Target PXO1-73: MLLLQMILNILLGDPHERQFEIRENIQLLSEQRAFNDLIERYGRSFLLNFRIRRFIGKHDARSLIHNPAKLQHFCEELECMIRKRRFFI

Starting nanobody binder, numbered sequentially along the chain: QVQLVESGGALVQPGGSLRLSCAASGFTFSDNDMRWYRQAPGKEREWVAGISSKKGYTKYEDSVKGRFTISRDDARNTVYLQMNSLKPEDTAVYYCAKSDWLDGFGPKYYWGQGTQVTVSS

Predicted complex (target, then binder):
Amino acid sequence: MLLLQMILNILLGDPHERQFEIRENIQLLSEQRAFNDLIERYGRSFLLNFRIRRFIGKHDARSLIHNPAKLQHFCEELECMIRKRRFFI
Amino acid sequence: QVQLVESGGALVQPGGSLRLSCAASGFTFSDNDMRWYRQAPGKEREWVAGISSKKGYTKYEDSVKGRFTISRDDARNTVYLQMNSLKPEDTAVYYCAKSDWLDGFGPKYYWGQGTQVTVSS
Repeated sequence: MLLLQMILNILLGDPHERQFEIRENIQLLSEQRAFNDLIERYGRSFLLNFRIRRFIGKHDARSLIHNPAKLQHFCEELECMIRKRRFFI
Repeated sequence: QVQLVESGGALVQPGGSLRLSCAASGFTFSDNDMRWYRQAPGKEREWVAGISSKKGYTKYEDSVKGRFTISRDDARNTVYLQMNSLKPEDTAVYYCAKSDWLDGFGPKYYWGQGTQVTVSS
């Protein structure tokens, strides 16, 4: 393993694990009406955006799906991020 | 054309163990994350565990962590759920699942028919 790759893994973690966490979070959130409302309103393409994927990955979707208030706040902040991106396309 | 067939469900006593299997076909199994869900009577289906393609990272719902182990055999196109220390609240129909969340346009859910697990004294 190259020294640079070892340093990146320590600082950033394994990219395969991070992407799996994001995919699991999206899967769990896709079962929630509040998240699906965003998909219906804005389409699915925002899920490819790096900043949005990073935001999703910072959260524990398991905790969100069991806490309606936290889920609502998460989806409101997510909608704000989606709408900012709309003005750059 | 995607097929997922669960098996191994049974009636077991509390504290018992059971191993579920899910045979997969119609897609490149080794490229796909696999998941287990369960649904108790009168309740919504809930996620139980997931395993990534490649490196085999796993994630578990809190109530099963330490008791359940998800695994995969890419040569046999099969995902497993080893369930130990079973409790009555684990009683449910268990489903394996895959999603192509960006199969061009976002999550597309595929489910098996399920296998019944009953934990009762």

All structures and effects on binding described here are computed predictions, not laboratory measurements.

## Trial 1: F105V, G106L

If F105V and G106L were made in CDR3, would binding suffer?

Result: No, predicted binding improves, and this becomes the baseline. Val105 gives up phenylalanine's backbone hydrogen bond to target Arg44 but still rests against it and reaches target Leu47 and Leu48. Where glycine only grazed Arg44, Leu106 meets both it and target Ile39. Binder Asp103 gains a salt bridge to Arg44, while binder Lys59 loses a hydrogen bond to target Asn25. Better hydrophobic coverage probably helps, though neither mutation can be credited alone.

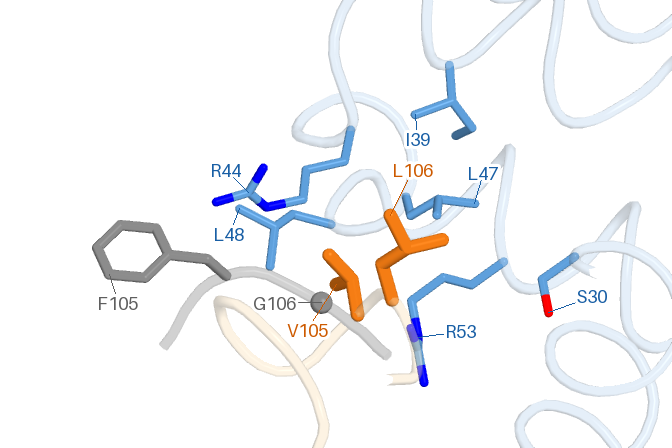
F105V and G106L near target Ile39, Arg44, Leu47 and Leu48, with the old binder overlaid on the new pose (old side chains gray, new orange, target blue). Each close-up shows one of several predicted models, with close polar atoms joined by dashes; the text follows the consensus of the predictions, so the two can differ.

## Trial 2: Y109F

Could Y109F in CDR3 give a tighter hold?

Result: No, the modelled hold stays similar, and the baseline stands. Phenylalanine still lies against target Gln27 but loses tyrosine's hydrogen bonds to target Gln27, Ser30 and Glu31. Binder Ser99 also loses its bond to Gln27. These bonds apparently bring little net benefit.

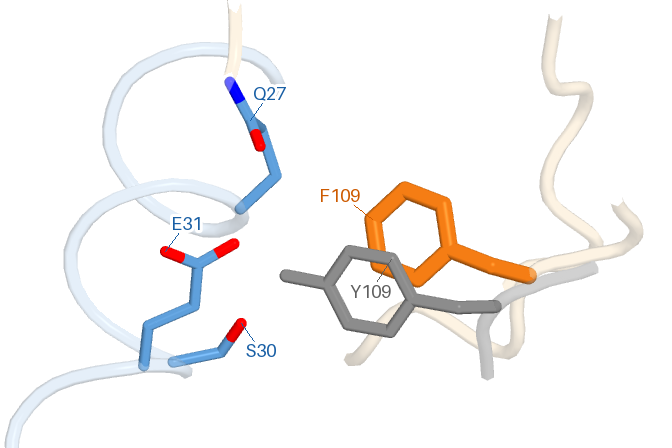
Y109F beside target Gln27, Ser30 and Glu31.

## Trial 3: K55P, W101F, L106I

Do K55P in CDR2 and W101F and L106I in CDR3 make a weaker binder?

Result: Yes, a far weaker one is predicted. In the baseline, Lys55 pairs with target Asp14, Trp101 lies against target Arg23 and Ile26, and Leu106 meets target Ile39 and Arg44. The variant cannot be placed reliably, so its contacts are unknown. Proline removes a charge and restricts the backbone, either of which could contribute.

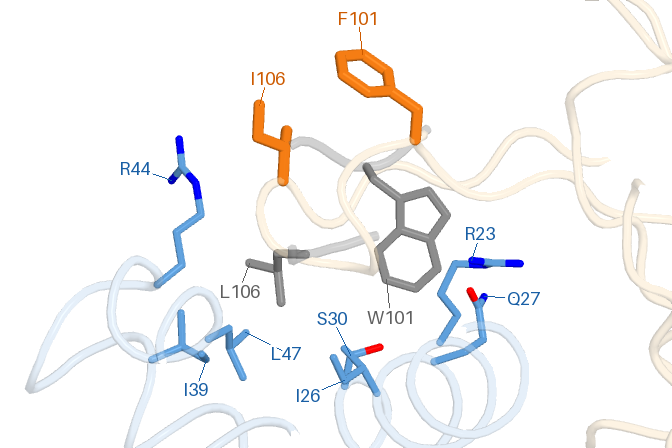
W101F and L106I overlaid on the baseline pose, near target Arg23, Ile26, Ile39 and Arg44.

## Trial 4: S52Y, K55R, W101F

Would S52Y and K55R in CDR2, with W101F, likely compromise the hold?

Result: Yes, severely, according to the prediction. No dependable binding arrangement emerges. Arginine keeps the charge facing target Asp14 and phenylalanine remains aromatic, but tyrosine adds considerable bulk where binder Ser52 meets target Phe20. Crowding is plausible but unproven.

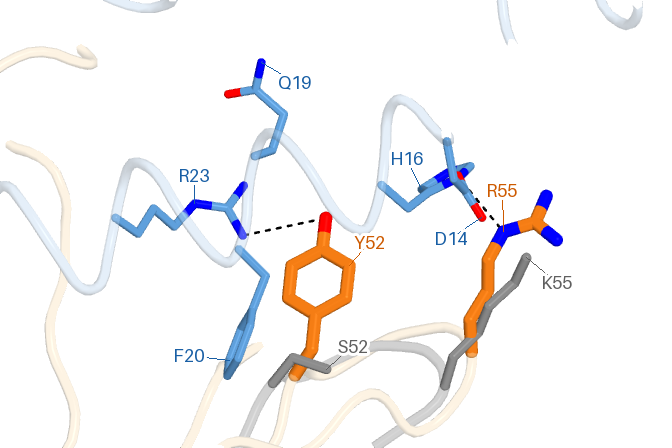
K55R and S52Y with target Asp14, His16 and Phe20.

## Trial 5: K55S

Does K55S strengthen the binder's hold?

Result: No, computed binding gets weaker. Lysine forms a salt bridge with target Asp14, whereas the short, neutral serine only brushes target His16. A new hydrogen bond from binder Arg35 to target Gln27 does not compensate, suggesting that the charge pair matters.

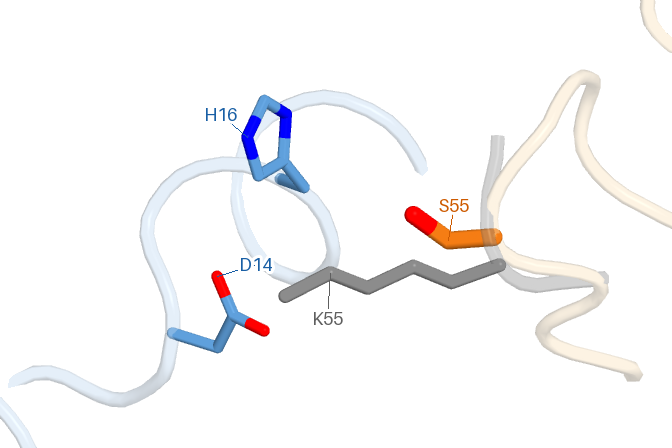
K55S beside target Asp14 and His16.

## Trial 6: W101F

Is W101F alone favourable for binding?

Result: No, it is predicted to be unfavourable. Both rings contact target Arg23 and Ile26, although the smaller one may cover them less fully. Binder Tyr109 also loses its hydrogen bond to target Glu31, so the cost may depend on the surrounding loop.

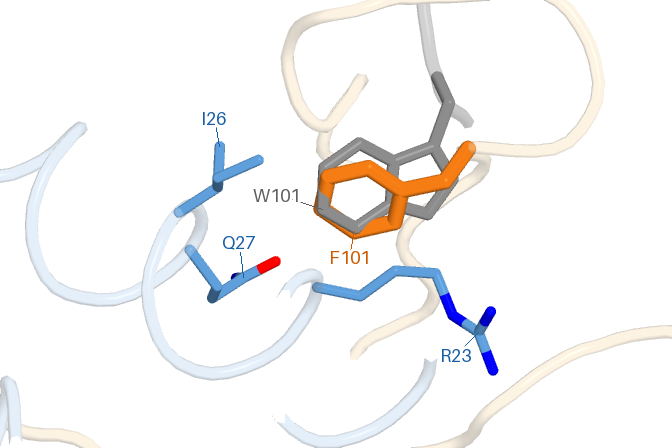
W101F with target Arg23, Ile26 and Gln27.

## Trial 7: S52W, V105L

If S52W and V105L were made, would binding suffer?

Result: Yes, predicted binding suffers greatly. The variant finds no convincing position on the target. Leucine preserves the hydrophobic character that valine presents to target Leu47 and Leu48, so suspicion falls more on tryptophan replacing the small serine beside target Phe20, though neither mutation is isolated.

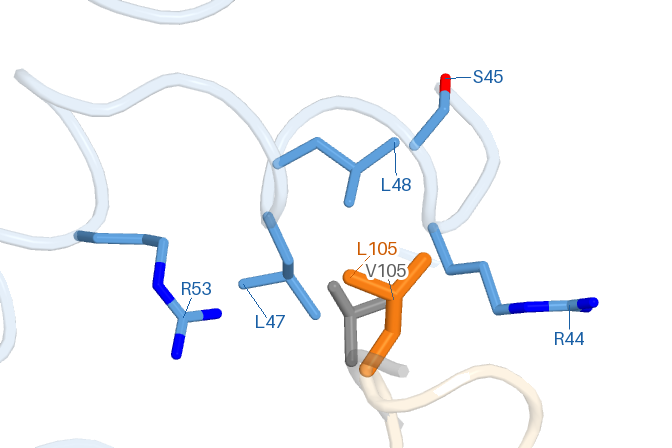
V105L near target Arg44, Leu47 and Leu48.

## Trial 8: S99Y

Could S99Y in CDR3 tighten the hold?

Result: No, the modelled hold is far looser. Serine's hydrogen bond to target Gln27 gives way to simple contact with the ring. Binder Val105, Pro107 and Lys59 lose touch with target Leu47, Gln27 and Arg62, respectively, suggesting that the added bulk disturbs the wider fit.

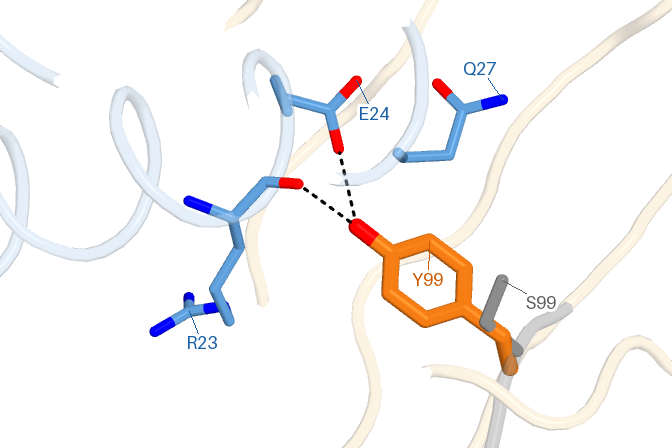
S99Y with target Arg23, Glu24 and Gln27.

## Trial 9: R35S, Y57K, K59G

Do R35S in CDR1 and Y57K and K59G in CDR2 make a weaker binder?

Result: Yes, far weaker in the prediction. No trustworthy complex emerges. The mutations remove the salt bridges from binder Arg35 and Lys59 to target Glu24 and Glu21, along with the ring covering target Asp14, His16, Glu17 and Phe20. Stripping so much from this acidic stretch probably explains the loss.

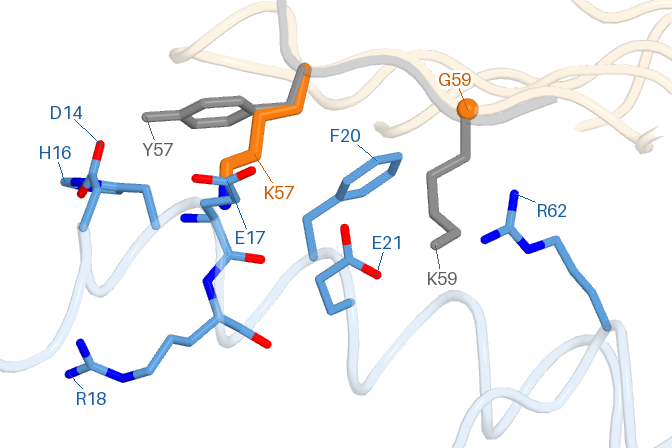
Y57K and K59G overlaid on the baseline pose, near target Asp14, Glu17, Phe20 and Glu21.

## Trial 10: G50V, S52W, K59R

Would G50V, S52W and K59R, all in CDR2, likely compromise the hold?

Result: Yes, a large loss is expected. All three enlarge residues close to target Phe20, which binder Gly50 skims and binder Ser52 and Lys59 press against. Arginine could still pair with target Glu21, so crowding seems likelier than a charge problem, but the variant's placement is too uncertain to tell.

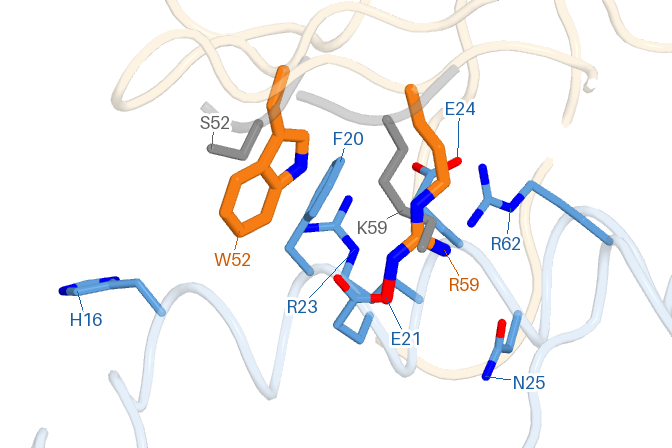
K59R and S52W near target Phe20, Glu21, Glu24 and Arg62.

## Trial 11: Y57D, S99L

Do Y57D and S99L strengthen binding?

Result: No, computed binding weakens. The binder docks differently, with Asp57 grazing target Ile89 and Leu99 against target Leu48. The original residues' hydrogen bonds to target Asp14 and Gln27 are gone. At the former site, aspartate would face acidic neighbours and leucine would offer no polar group, which may explain the move.

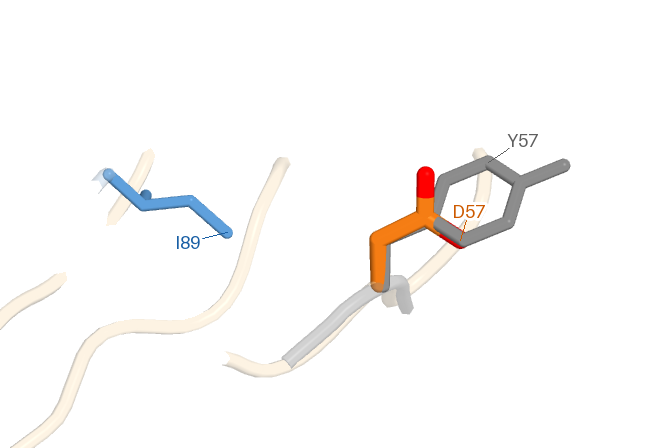
Y57D near target Ile89, with the old binder overlaid on the new pose.

## Trial 12: Y57K, L102Q, P107D

Is Y57K, combined with L102Q and P107D in CDR3, favourable?

Result: No, the prediction is unfavourable. Binder Lys57 and Asp107 gain salt bridges to target Glu21 and Arg44, but tyrosine's bond to target Asp14 and proline's contacts with target Gln27 and Ser30 disappear. Binder residues 102, 103 and 106 all release Arg44, and Leu106 also leaves target Ile39. The new charge pairs seem not to repay these losses.

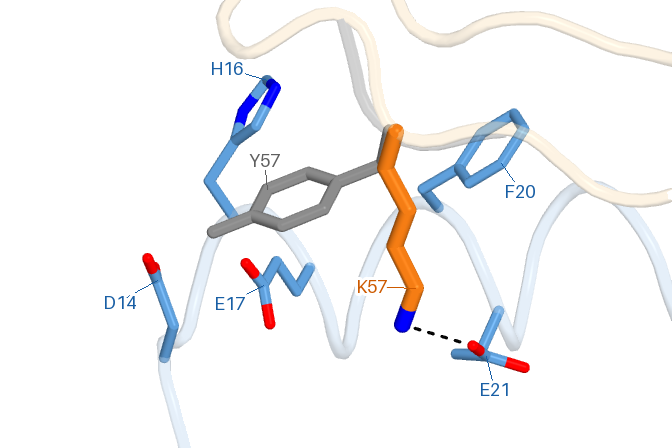
Y57K with target Asp14, Glu17, Phe20 and Glu21.

## Trial 13: Y109H

If Y109H were made in the baseline, still that of trial 1, would binding suffer?

Result: No, predicted binding improves, and Y109H joins the baseline. Histidine only skims target Gln27, giving up tyrosine's hydrogen bonds to target Gln27, Ser30 and Glu31. Binder Tyr37 and Ser99 also lose hydrogen bonds, while binder Trp47 gains contact with Gln27. These contacts do not readily explain the improvement.

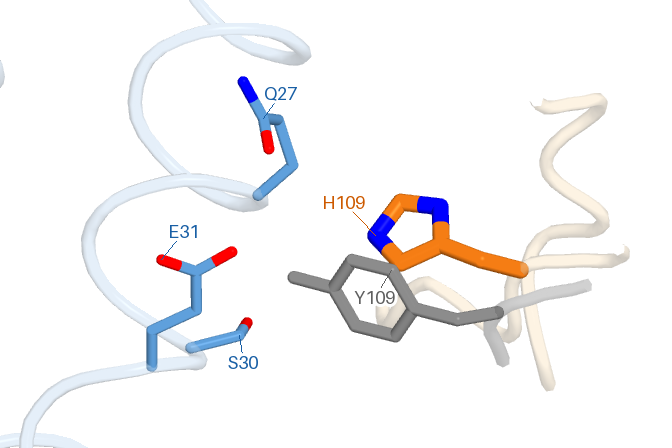
Y109H beside target Gln27, Ser30 and Glu31.

## Trial 14: S52D, Y57N

Could S52D and Y57N give a tighter hold?

Result: No, the modelled hold is far looser. Asn57 keeps tyrosine's contacts with target Glu17 and Phe20 but loses target Asp14 and His16, and binder Lys54 also leaves His16. Asp52 meets Phe20 as serine did, but brings negative charge toward an acidic surface. Either mutation could be responsible.

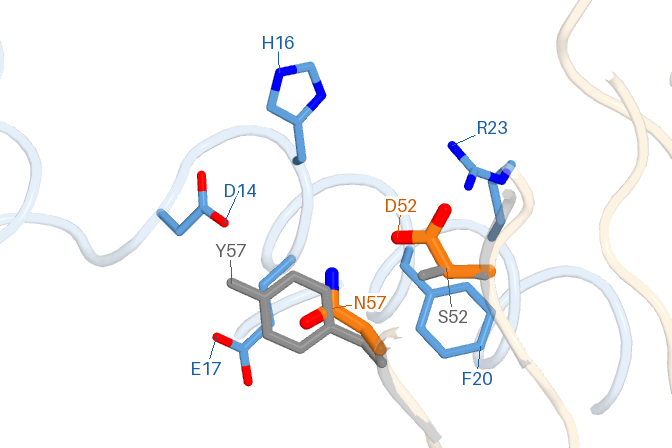
Y57N and S52D near target Asp14, His16, Glu17 and Phe20.

## Trial 15: D33E, S52Y, V105Y

Does D33E in CDR1, together with S52Y and V105Y, make a weaker binder?

Result: Yes, a far weaker one is predicted. Each mutation enlarges a residue already in contact: binder Asp33 pairs with target Arg23, Ser52 meets target Phe20, and Val105 sits against target Arg44, Leu47 and Leu48. Overfilling is plausible, but there is no reliable complex to inspect.

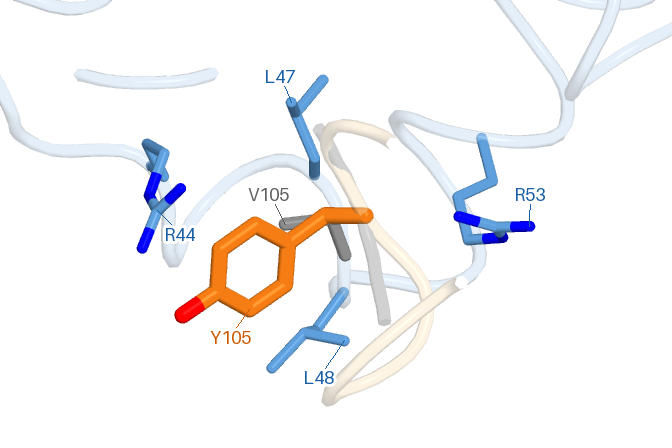
V105Y near target Arg44, Leu47, Leu48 and Arg53.

## Trial 16: W101F, L102I, H109T

Would W101F, L102I and H109T in CDR3 likely compromise the hold?

Result: No, the hold is expected to tighten, and all three enter the baseline. Thr109 hydrogen-bonds to target Gln27, which histidine only brushed, and binder Ser99 and Tyr37 recover their bonds to target Gln27 and Glu31. Phe101 retains target Arg23 and Ile26, while Ile102, like leucine, hardly reaches target Arg44. The polar bonds may help, though earlier mutations at 109 show that they need not. W101F, harmful alone, is tolerated or outweighed here.

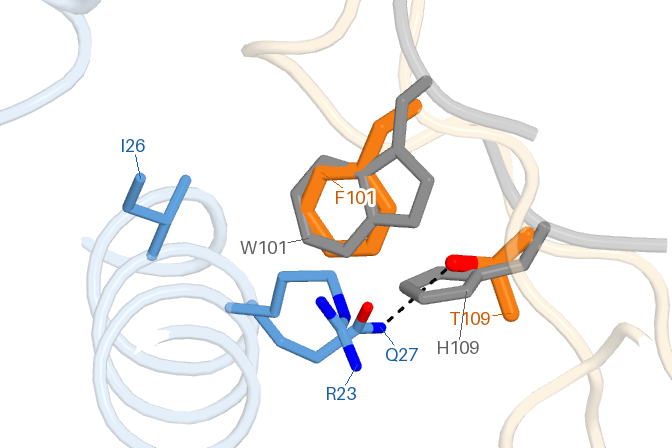
W101F and H109T with target Arg23, Ile26 and Gln27.

## Trial 17: F101W, P107L, K108R

Do F101W, P107L and K108R in CDR3 strengthen binding?

Result: No, computed binding stays roughly level, and the baseline is kept. Tryptophan meets the same target residues as phenylalanine, and neither residue at binder position 108 makes lasting contact. Leu107 loses proline's contacts with target Gln27 and Ser30, while binder Leu106 trades target Ile39 and Leu47 for Gln27. Gains and losses may cancel.

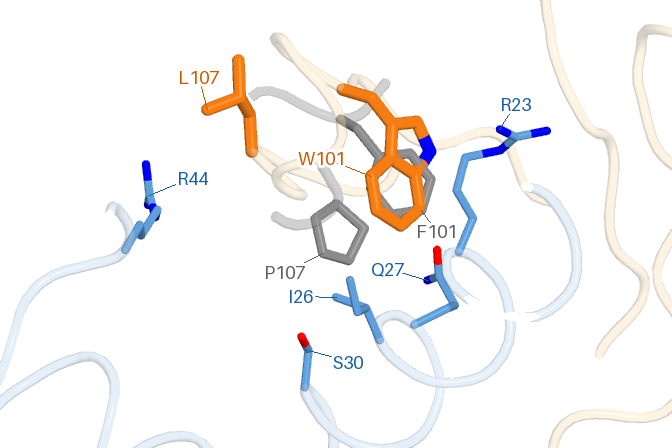
F101W and P107L near target Arg23, Ile26, Gln27, Ser30 and Arg44.

## Trial 18: K54L

Is K54L in CDR2 favourable?

Result: It is predicted to be neutral and is not carried forward. Leucine rests against target His16 just as lysine does, suggesting that charge matters little at this position.

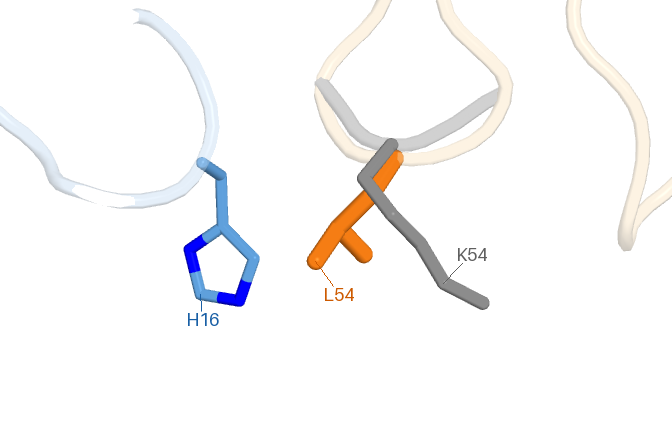
K54L beside target His16.

## Trial 19: Y57L, V105W

If Y57L and V105W were made, would binding suffer?

Result: Yes, predicted binding suffers. Leu57 retains target His16, Glu17 and Phe20 but has no hydroxyl to bond with target Asp14. Trp105 keeps target Arg44 and Leu48 yet loses Leu47, and binder Arg35 fits less closely against target Glu24. New contacts from binder Ser53 and Lys55 to His16 apparently fail to compensate.

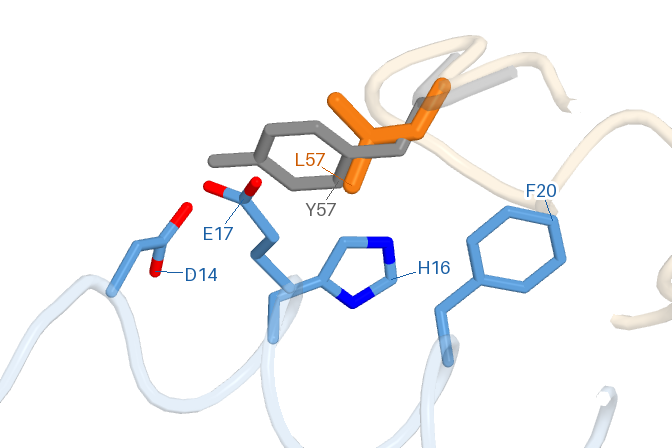
Y57L with target Asp14, His16, Glu17 and Phe20.

## What the target wants

The best design overall comes from trial 16 and is predicted to bind far better than the start. Relative to that sequence, it carries W101F, L102I, F105V, G106L and Y109T.

Final design: QVQLVESGGALVQPGGSLRLSCAASGFTFSDNDMRWYRQAPGKEREWVAGISSKKGYTKYEDSVKGRFTISRDDARNTVYLQMNSLKPEDTAVYYCAKSDFIDGVLPKTYWGQGTQVTVSS

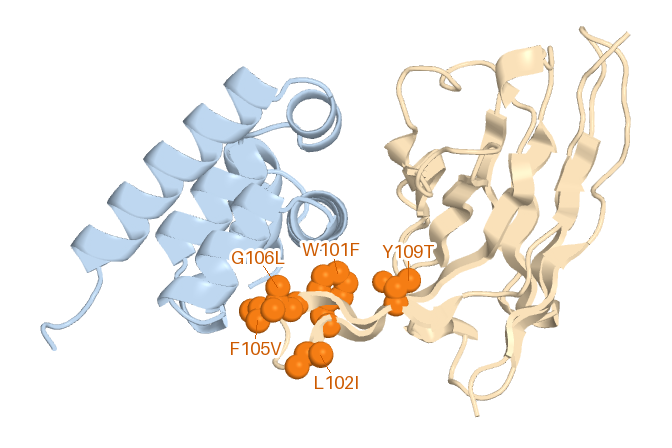
The final complex, with the target pale blue, the binder pale orange and side chains that differ from the start as orange spheres.

Along the target's acidic stretch, the predictions favour positive binder residues: Lys55, Lys59 and Arg35 opposite target Asp14, Glu21 and Glu24. Nearby, binder Asp33 pairs with target Arg23, and binder Tyr57 offers a ring for target Phe20 and a hydroxyl for Asp14. Framework Tyr37 and Trp47 add hydrogen bonds to target Gln27, Glu31 and Glu24.

In CDR3, the predictions favour aliphatic side chains at 105 and 106 against target Ile39, Arg44, Leu47 and Leu48, an aromatic ring at 101 against target Arg23 and Ile26, and small polar residues at 99 and 109 facing target Gln27. Binder position 109 accepts several side chains, and 54 tolerates leucine.

The predictions argue against bulk at binder position 99 and against removing the charge at 55. Every variant that replaces binder Ser52 or Tyr57, or enlarges Val105, also fares worse, although those mutations are only ever tested alongside others.